The site on this target, a DNA-binding protein from Alphaproteobacteria, poses a mixed chemical problem: aliphatic side chains from its helices and loops lie among arginines and glutamates. A nanobody has to cover the nonpolar surface while accommodating charges of both signs. The structures and binding outcomes described here all come from a model, and none has been measured.

Target sequence: MTRSEKAKQVRARLRAAGVQIKEVALELGVESSLVYGVLSGRLKGARGDSRRVAVRLGLVEERPLAERMSEALGRA

Starting nanobody: QVQLQESGGGLEQAGDSLRLSCAASGLTSGLNAMGWFRQAPGKEREFVAYINLNSGTTYYTNSVKGRFTISRDNAKNTVYLQMNSLKPEDTAVYYCARGRGILSFLLQSGELYWGQGTQVTVSS

A model of the two together, with the target as the first chain:
């Protein structure tokens, strides 16, 4: 499933429950514009808060393999 | 750990009302969201209603808006689902759930704790 298709699913679930983006933003501790940007694809979610939001919404996979390798090598 | 105990299910006629209760006990720290899901035979469990226990903010799935009301009683650590104008399509097992916030309820992105379920049957 593409990121765009996942974002459509998220928007549909929020709409079906009547949950506004501002409530999602409040729960995640970010501005609503950041949540809108992540859902629209305008923000890629490569780093920082946009990545945290993208992961929490299920749009991108969890931690990258390189980060897991760093932990395995004892960099924690 | 948190434990959830549902009650109030039963057999009703279309147009009737029914009130479900869900009492929470155990470790509830940080679990400020409660609500209800339902599962009809052969269907996936679906979101019905949500309440934030601190703010009182509520959300409902569209098919129950105007008919169902979720409420809380902080002294009893209990939430209620008042179901009015019942329809045959409301027939399902209703599950109480508790979690950290609305994302847990809608996207399963976090912990949810579940009750055992209570059967609601609405005949036409």
């Amino acid at each position: 499933m593409t990121r765009s298709e996942k974002a459509k699913q998220v928007r549909a679930r929020l709409r079906a429950a009547g949950v506004q983006i501002k409530e999602v933003a409040l729960e995640l501790g970010v501005e609503s514009s950041l949540v809108y940007g992540v859902l629209s694809g305008r923000l890629k979610g490569a780093r920082g808060d946009s990545r945290r939001v993208a992961v929490r919404l299920g749009l991108v996979e969890e931690r990258p393999l390189a980060e897991r390798m760093s932990e395995a090598l004892g960099r924690a | 750990q948190v434990q959830l105990q549902e009650s109030g299910g039963g057999l009703e006629q279309a147009g009737d009302s029914l009130r479900l209760s869900c009492a929470a006990s155990g470790l509830t720290s940080g679990l400020n969201a409660m609500g209800w899901f339902r599962q009809a035979p052969g269907k996936e469990r679906e979101f019905v209603a949500y309440i934030n226990l601190n703010s009182g903010t509520t959300y409902y799935t569209n098919s129950v808006k105007g008919r169902f009301t979720i409420s809380r009683d902080n002294a009893k650590n209990t939430v209620y689902l008042q179901m009015n104008s019942l329809k045959p399509e409301d027939t399902a097992v209703y599950y109480c759930a508790r979690g950290r916030g609305i994302l847990s309820f809608l996207l399963q992105s976090g912990e949810l704790y579940w009750g055992q379920g209570t059967q609601v049957t609405v005949s036409s």

Numbering runs sequentially along each chain rather than following an antibody scheme. At the start, the binder meets the target through Y59 in CDR2 and I102, L103, L106 and L107 in CDR3. Each candidate is made from the current lead and compared with it.

## Candidate 1: L103->V

Binder L103 rests against target V24, E27 and L28, and its backbone hydrogen-bonds to E27. With valine, the prediction is about level, so the starting design remains the lead. V103 loses V24 but keeps the rest, suggesting that a shorter aliphatic group is enough.

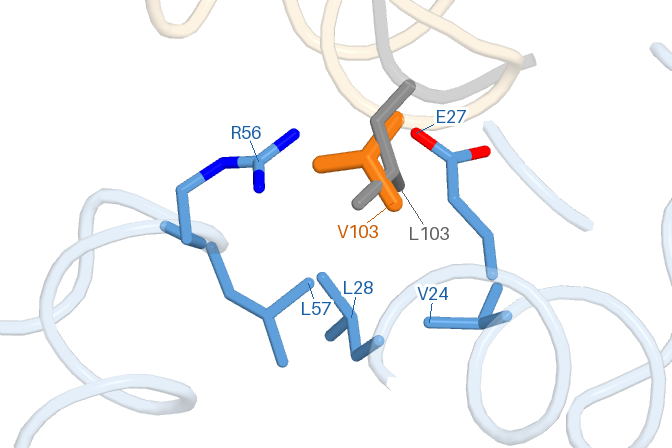
L103->V near target V24, E27 and L28, with the old side chain gray, the new one orange and target residues blue. Only one of the repeated predictions is pictured each time, with dashes for its possible hydrogen bonds; a bond that most other predictions lack is treated as absent in the text.

## Candidate 2: A33->G + S55->R

Neither A33 in the binder's CDR1 nor S55 in CDR2 has a steady target contact. The pair comes out ahead in the prediction and becomes the current lead. G33 makes no lasting contact, R55 only grazes target L26, and binder R100 now lies near the like-charged target R56. These contacts do not explain the gain, and neither substitution can be credited alone.

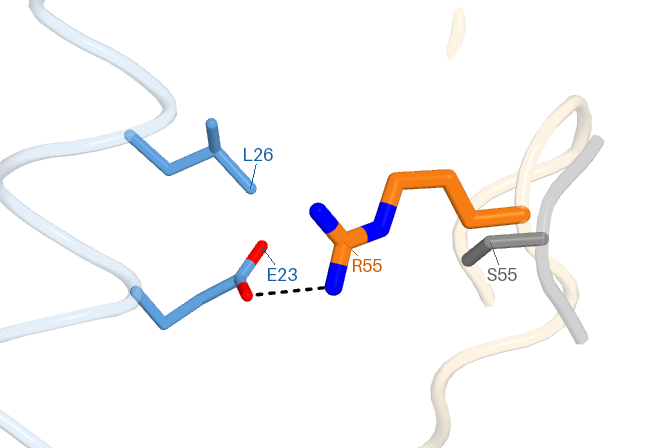
S55->R with target E23 and L26.

## Candidate 3: R55->H + Y59->W

Binder R55 brushes target L26, while Y59 lies against target V19 and E23. By the model, this candidate is less likely to bind. W59 keeps both partners and H55 has none, while binder F47 loses target A17 and binder L106 loses target L14. The larger ring may shift the interface, but the histidine could also be responsible.

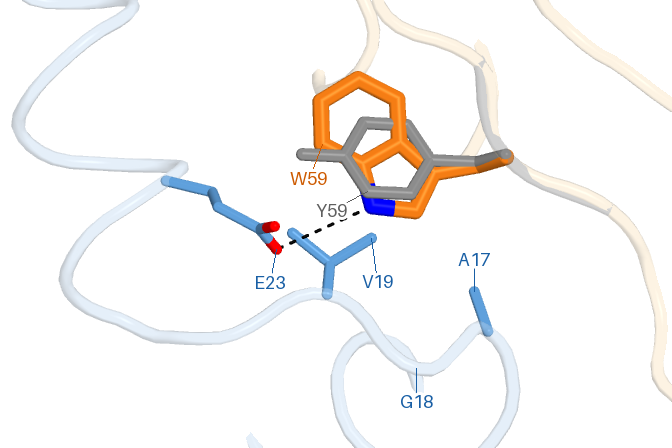
Y59->W with target A17, G18, V19 and E23, the old binder laid onto the new pose.

## Candidate 4: L106->I

Binder L106 covers target L14, A17 and V19, with a backbone hydrogen bond to R13. The predicted outcome hardly moves, and leucine stays. I106 touches R13 and L14 and lacks the hydrogen bond, so the exact contact pattern here seems negotiable.

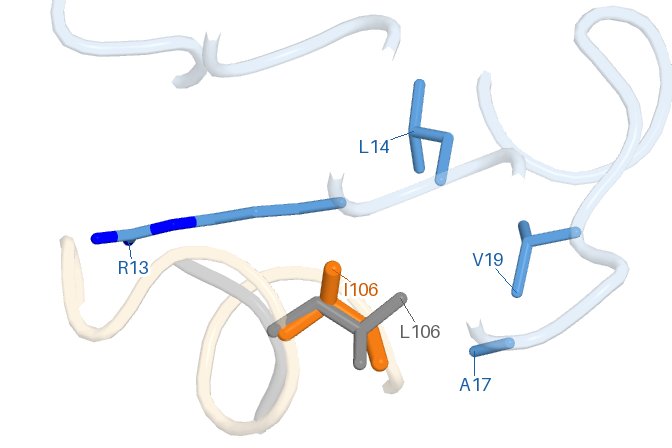
L106->I with target R13, L14, A17 and V19.

## Candidate 5: R100->K

In CDR3, binder R100 sits close to target R56, positive beside positive. Lysine is about as likely to bind, by the model, and is not kept. K100 has no steady contact; any relief of repulsion appears too small to matter.

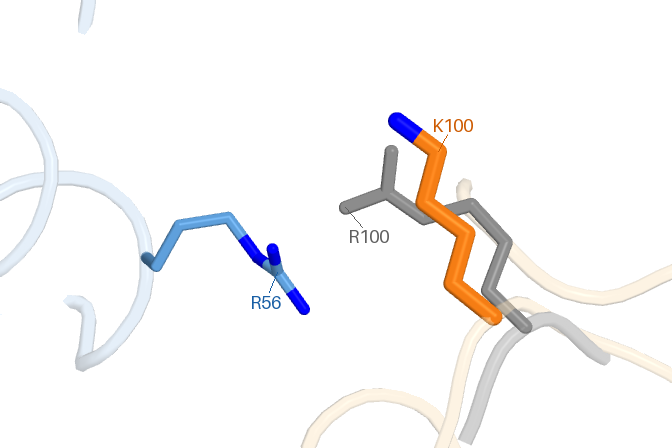
R100->K with target R56.

## Candidate 6: L107->V

Binder L107 fits against target V10 and L57. The prediction puts valine ahead, making this the current lead. V107 keeps both partners, and neighboring binder Q108 gains a hydrogen bond to the backbone of target V55. A compact nonpolar side chain may let this part of CDR3 settle more comfortably.

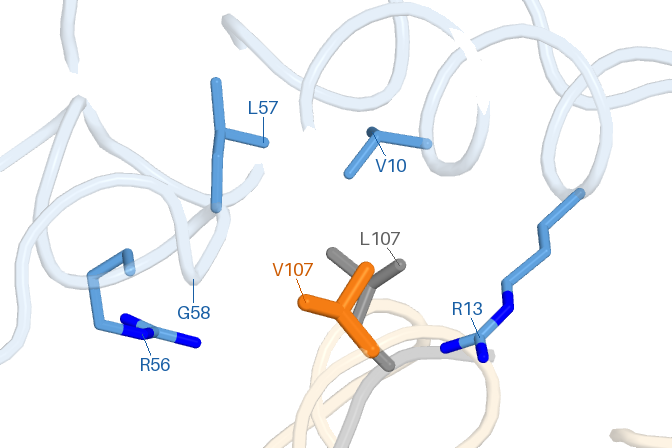
L107->V with target V10, R13, R56, L57 and G58.

## Candidate 7: G101->F

Binder G101 makes only glancing contact with target E27. Phenylalanine comes out far behind in the prediction. F101 reaches target E27 and L28, but binder I102 loses target V19, and binder L103 loses both its packing and its backbone hydrogen bond with E27. The ring probably displaces the loop, costing more than it adds.

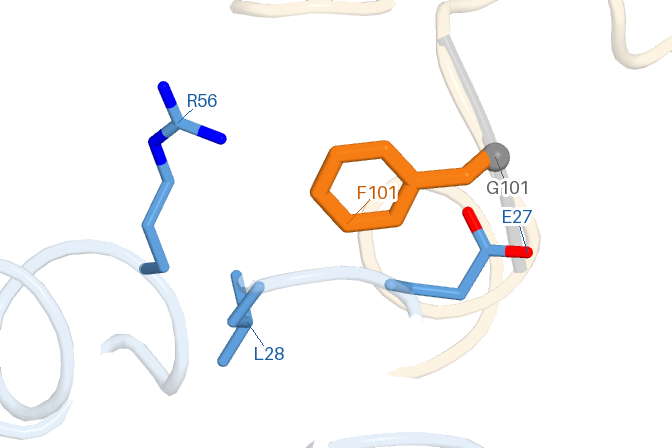
G101->F with target E27, L28 and R56.

## Candidate 8: L103->Y + V107->T

Binder L103 spans target V24, E27, L28 and L57 and bonds to E27 through its backbone; V107 touches target V10 and L57. Together, the substitutions are less likely to bind, by the model. Y103 meets E27, L28 and R56 without the backbone bond, T107 retains only L57, and binder Q108 loses target V55. Binder Y50 and I102 gain contacts with E27, apparently without compensating. Both substitutions bring a hydroxyl to nonpolar surface, and either could be at fault.

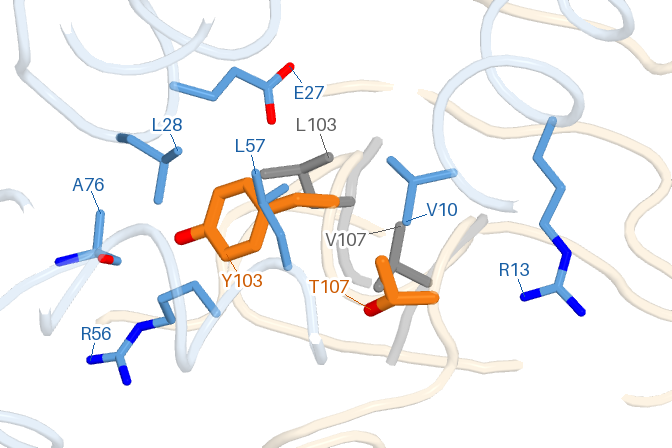
L103->Y + V107->T with target V10, E27, L28, R56 and L57.

## Candidate 9: Y59->H + I102->S

Binder Y59 lies across target G18, V19 and E23, here also hydrogen-bonding to E23. Binder I102 touches V19 and bonds to E27 through its backbone. This pair falls behind in the prediction. H59 keeps V19 and bonds to the backbone of target A17; S102 adds a hydrogen bond to E27 but leaves V19. New polar contacts seem a poor exchange for the lost packing, though the two effects cannot be separated.

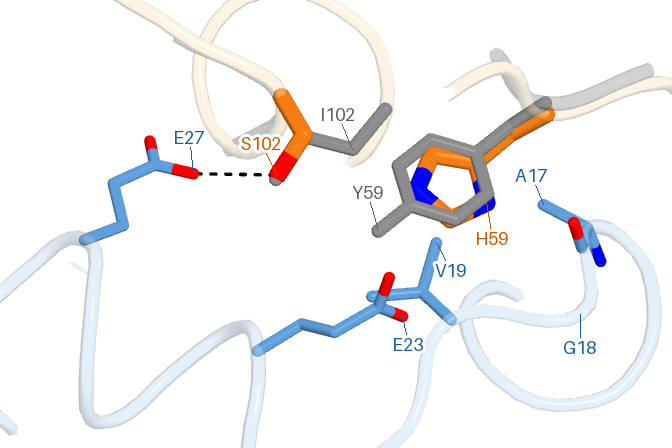
Y59->H + I102->S with target A17, G18, V19, E23 and E27.

## Candidate 10: R55->Y + G101->V

Binder R55 and G101 just skim target L26 and E27, respectively. The model rates this candidate far less likely to bind. It cannot place the binder with confidence, so no new contacts can be read. Given the phenylalanine result, crowding at 101 is plausible, but Y55 may contribute.

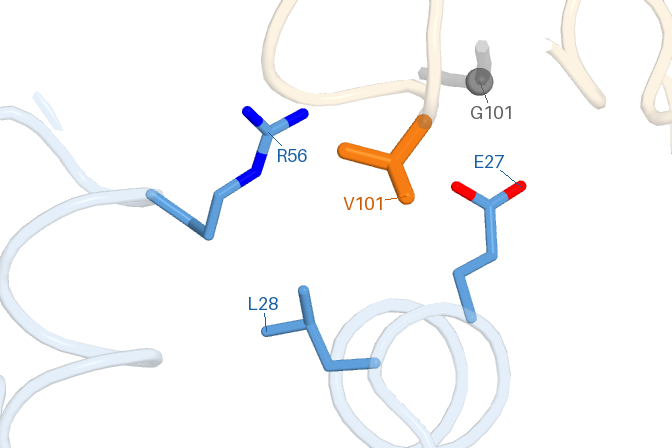
G101->V with target E27, L28 and R56.

## Candidate 11: Q108->N

Binder Q108 hydrogen-bonds to the backbone of target V55 and leans on target R56. Asparagine comes out ahead in the prediction and joins the current lead. N108 has no steady target contact, so the contacts leave this gain unexplained. The V55 bond that appeared in candidate 6 seems dispensable.

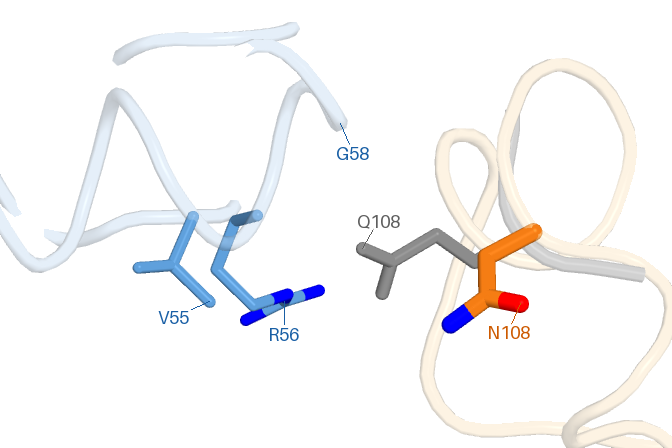
Q108->N with target V55, R56 and G58.

## Candidate 12: L103->D

Binder L103 still sits among target V24, E27, L28 and L57, its backbone bonded to E27. With aspartate, the design is much less likely to bind, by the model. No reliable pose emerges. A carboxylate would probably be costly to bury among these aliphatic groups and be repelled by E27, problems that valine avoids.

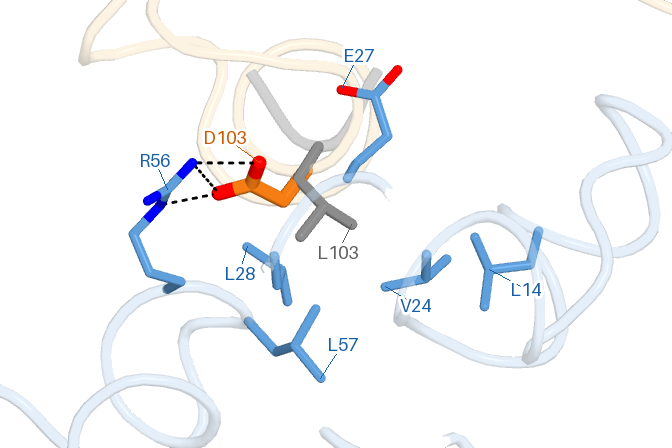
L103->D with target L14, V24, E27, L28, R56 and L57.

## Candidate 13: S109->P

Binder S109, in CDR3, has no regular partner on the target. Proline leaves the prediction essentially unchanged and is not adopted. P109 also stays clear, and the loop seems to tolerate its backbone restriction.

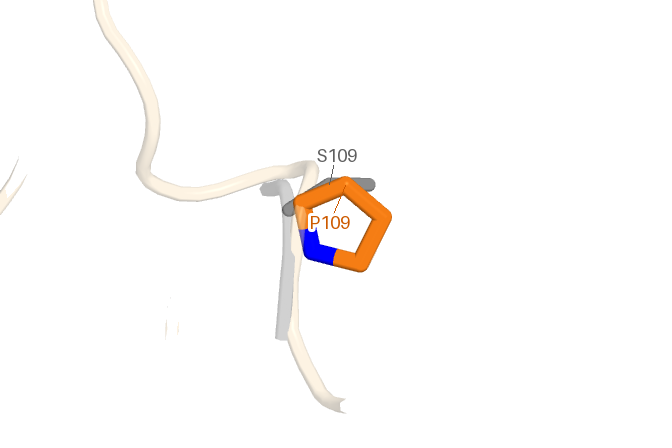
S109->P, with no target residue close enough to be drawn.

## Candidate 14: S104->D

Binder S104 follows L103 in CDR3 but makes no steady target contact. Aspartate comes out about even in the prediction, so serine stays. D104 only brushes target R56, perhaps too loosely for the opposite charges to help.

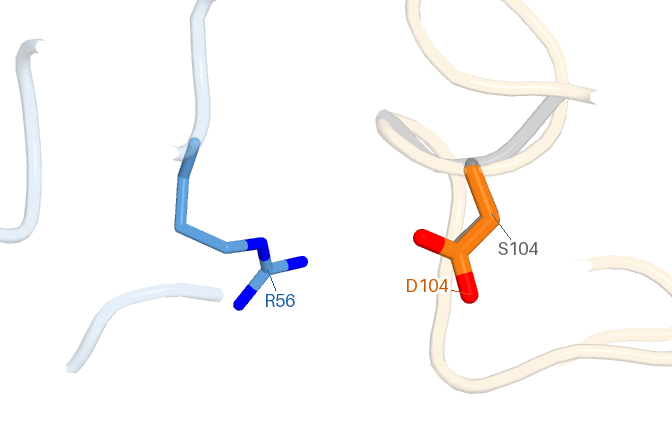
S104->D with target R56.

## Candidate 15: Y59->V

The ring of binder Y59 covers target G18, V19 and E23. The prediction places valine far behind. V59 touches A17 and V19 instead. Binder Y50, N52 and I102 gain contacts with target E27, while L103 loses its backbone bond to it and L106 loses target L14. Removing the ring seems to shift the binder well beyond the substituted position.

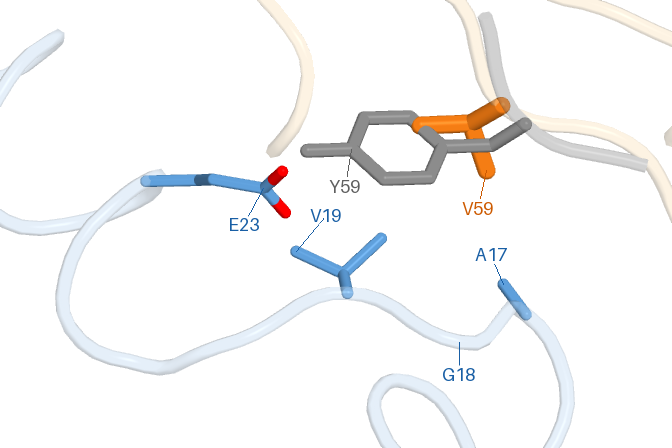
Y59->V with target A17, G18, V19 and E23.

## Candidate 16: V107->W

Binder V107 nestles against target V10 and L57. By the model, tryptophan makes the design far less likely to bind. W107 meets V10, R13 and L14 but not L57; binder L106 loses L14, and binder R100 no longer packs against target R56. Binder E111 gains a salt bridge to R56, yet the bulky ring probably disturbs too much, consistent with valine's predicted advantage over leucine.

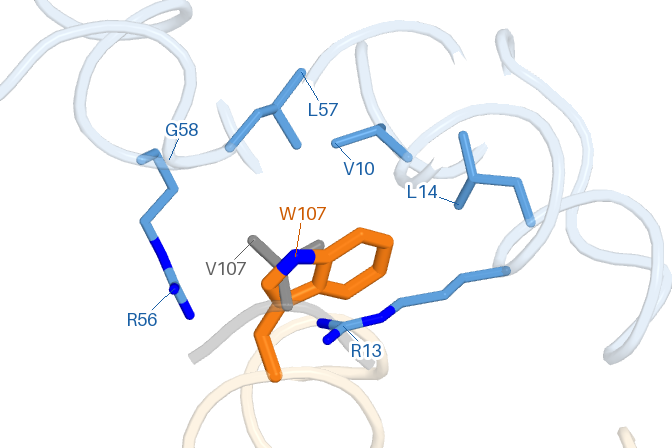
V107->W with target V10, R13, L14, R56 and L57.

## Candidate 17: G30->S

Binder G30, in CDR1, has no lasting contact with the target. Serine is neither ahead nor behind in the prediction, and the lead stands. S30 also makes no steady contact; elsewhere, binder N62 now touches target A16, without evident benefit.

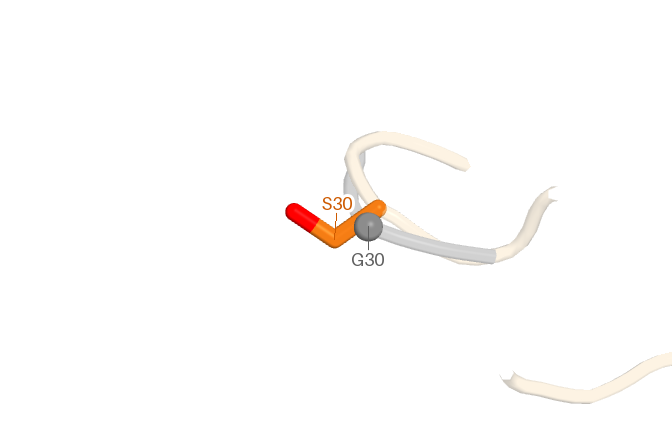
G30->S, with no target residue close enough to be drawn.

## Candidate 18: N54->I + S104->D

Neither binder N54 in CDR2 nor S104 engages the target steadily. The model finds the pair about as likely to bind as the current lead, which is retained. I54 stays clear, D104 again grazes target R56, and binder N108 gains a hydrogen bond to the R56 backbone. These peripheral changes appear to count for little.

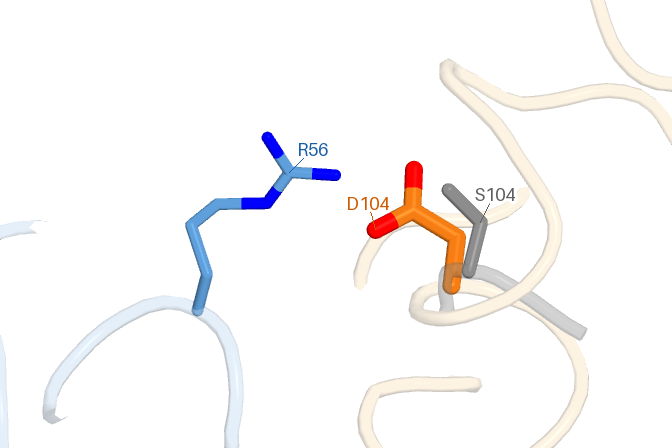
S104->D with target R56.

## Candidate 19: Y59->L

Binder Y59 again starts against target G18, V19 and E23. Leucine lands far behind in the prediction. L59 touches A17 and V19, the same rearrangement seen with valine follows, and binder V107 also loses target L57. Nonpolar character alone seems unable to replace tyrosine's flat ring and reach toward E23.

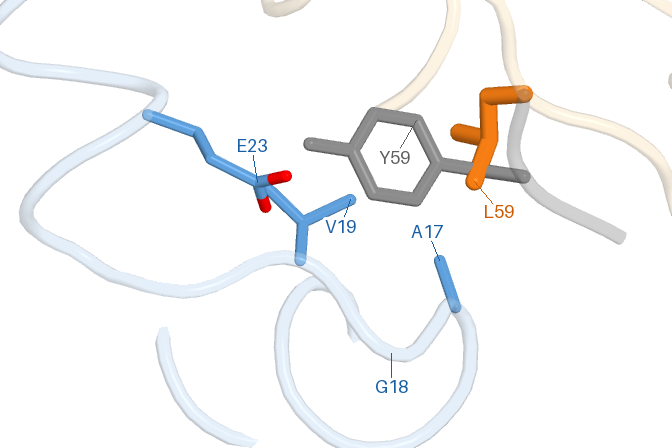
Y59->L with target A17, G18, V19 and E23.

## The resulting design

Candidate 11 is the best overall, carrying A33->G + S55->R + L107->V + Q108->N. By the model it is far more likely to bind than the start, with moderate confidence in the predicted interface.

Final sequence: QVQLQESGGGLEQAGDSLRLSCAASGLTSGLNGMGWFRQAPGKEREFVAYINLNRGTTYYTNSVKGRFTISRDNAKNTVYLQMNSLKPEDTAVYYCARGRGILSFLVNSGELYWGQGTQVTVSS

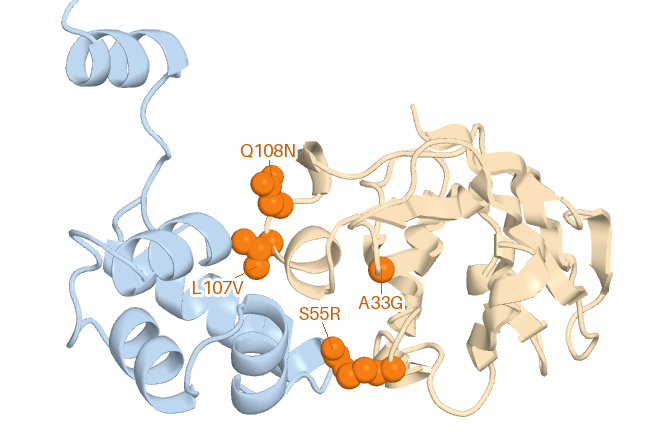
The whole final complex, with the target pale blue, the binder pale orange and side chains that differ from the start as orange spheres.

## What this target wants

The predictions favor tyrosine at binder 59, over target G18, V19 and E23, together with an aliphatic CDR3 face. That face has I102 on target V19, leucine or valine at 103 by target L28, leucine or isoleucine at 106 by target L14, and a compact valine at 107 against target V10 and L57. In the final model, the binder's backbone supplies hydrogen bonds to the charged residues, from 102 and 103 to target E27 and from 106 to target R13. The predictions also favor N108 and the G33/R55 pair, for reasons the contacts do not reveal.

They favor keeping glycine at 101 and avoiding aliphatic replacements at 59, an acid at 103 and a bulky ring at 107. Extra hydrogen bonds or a salt bridge bring no net predicted gain in candidates that give up the central packing.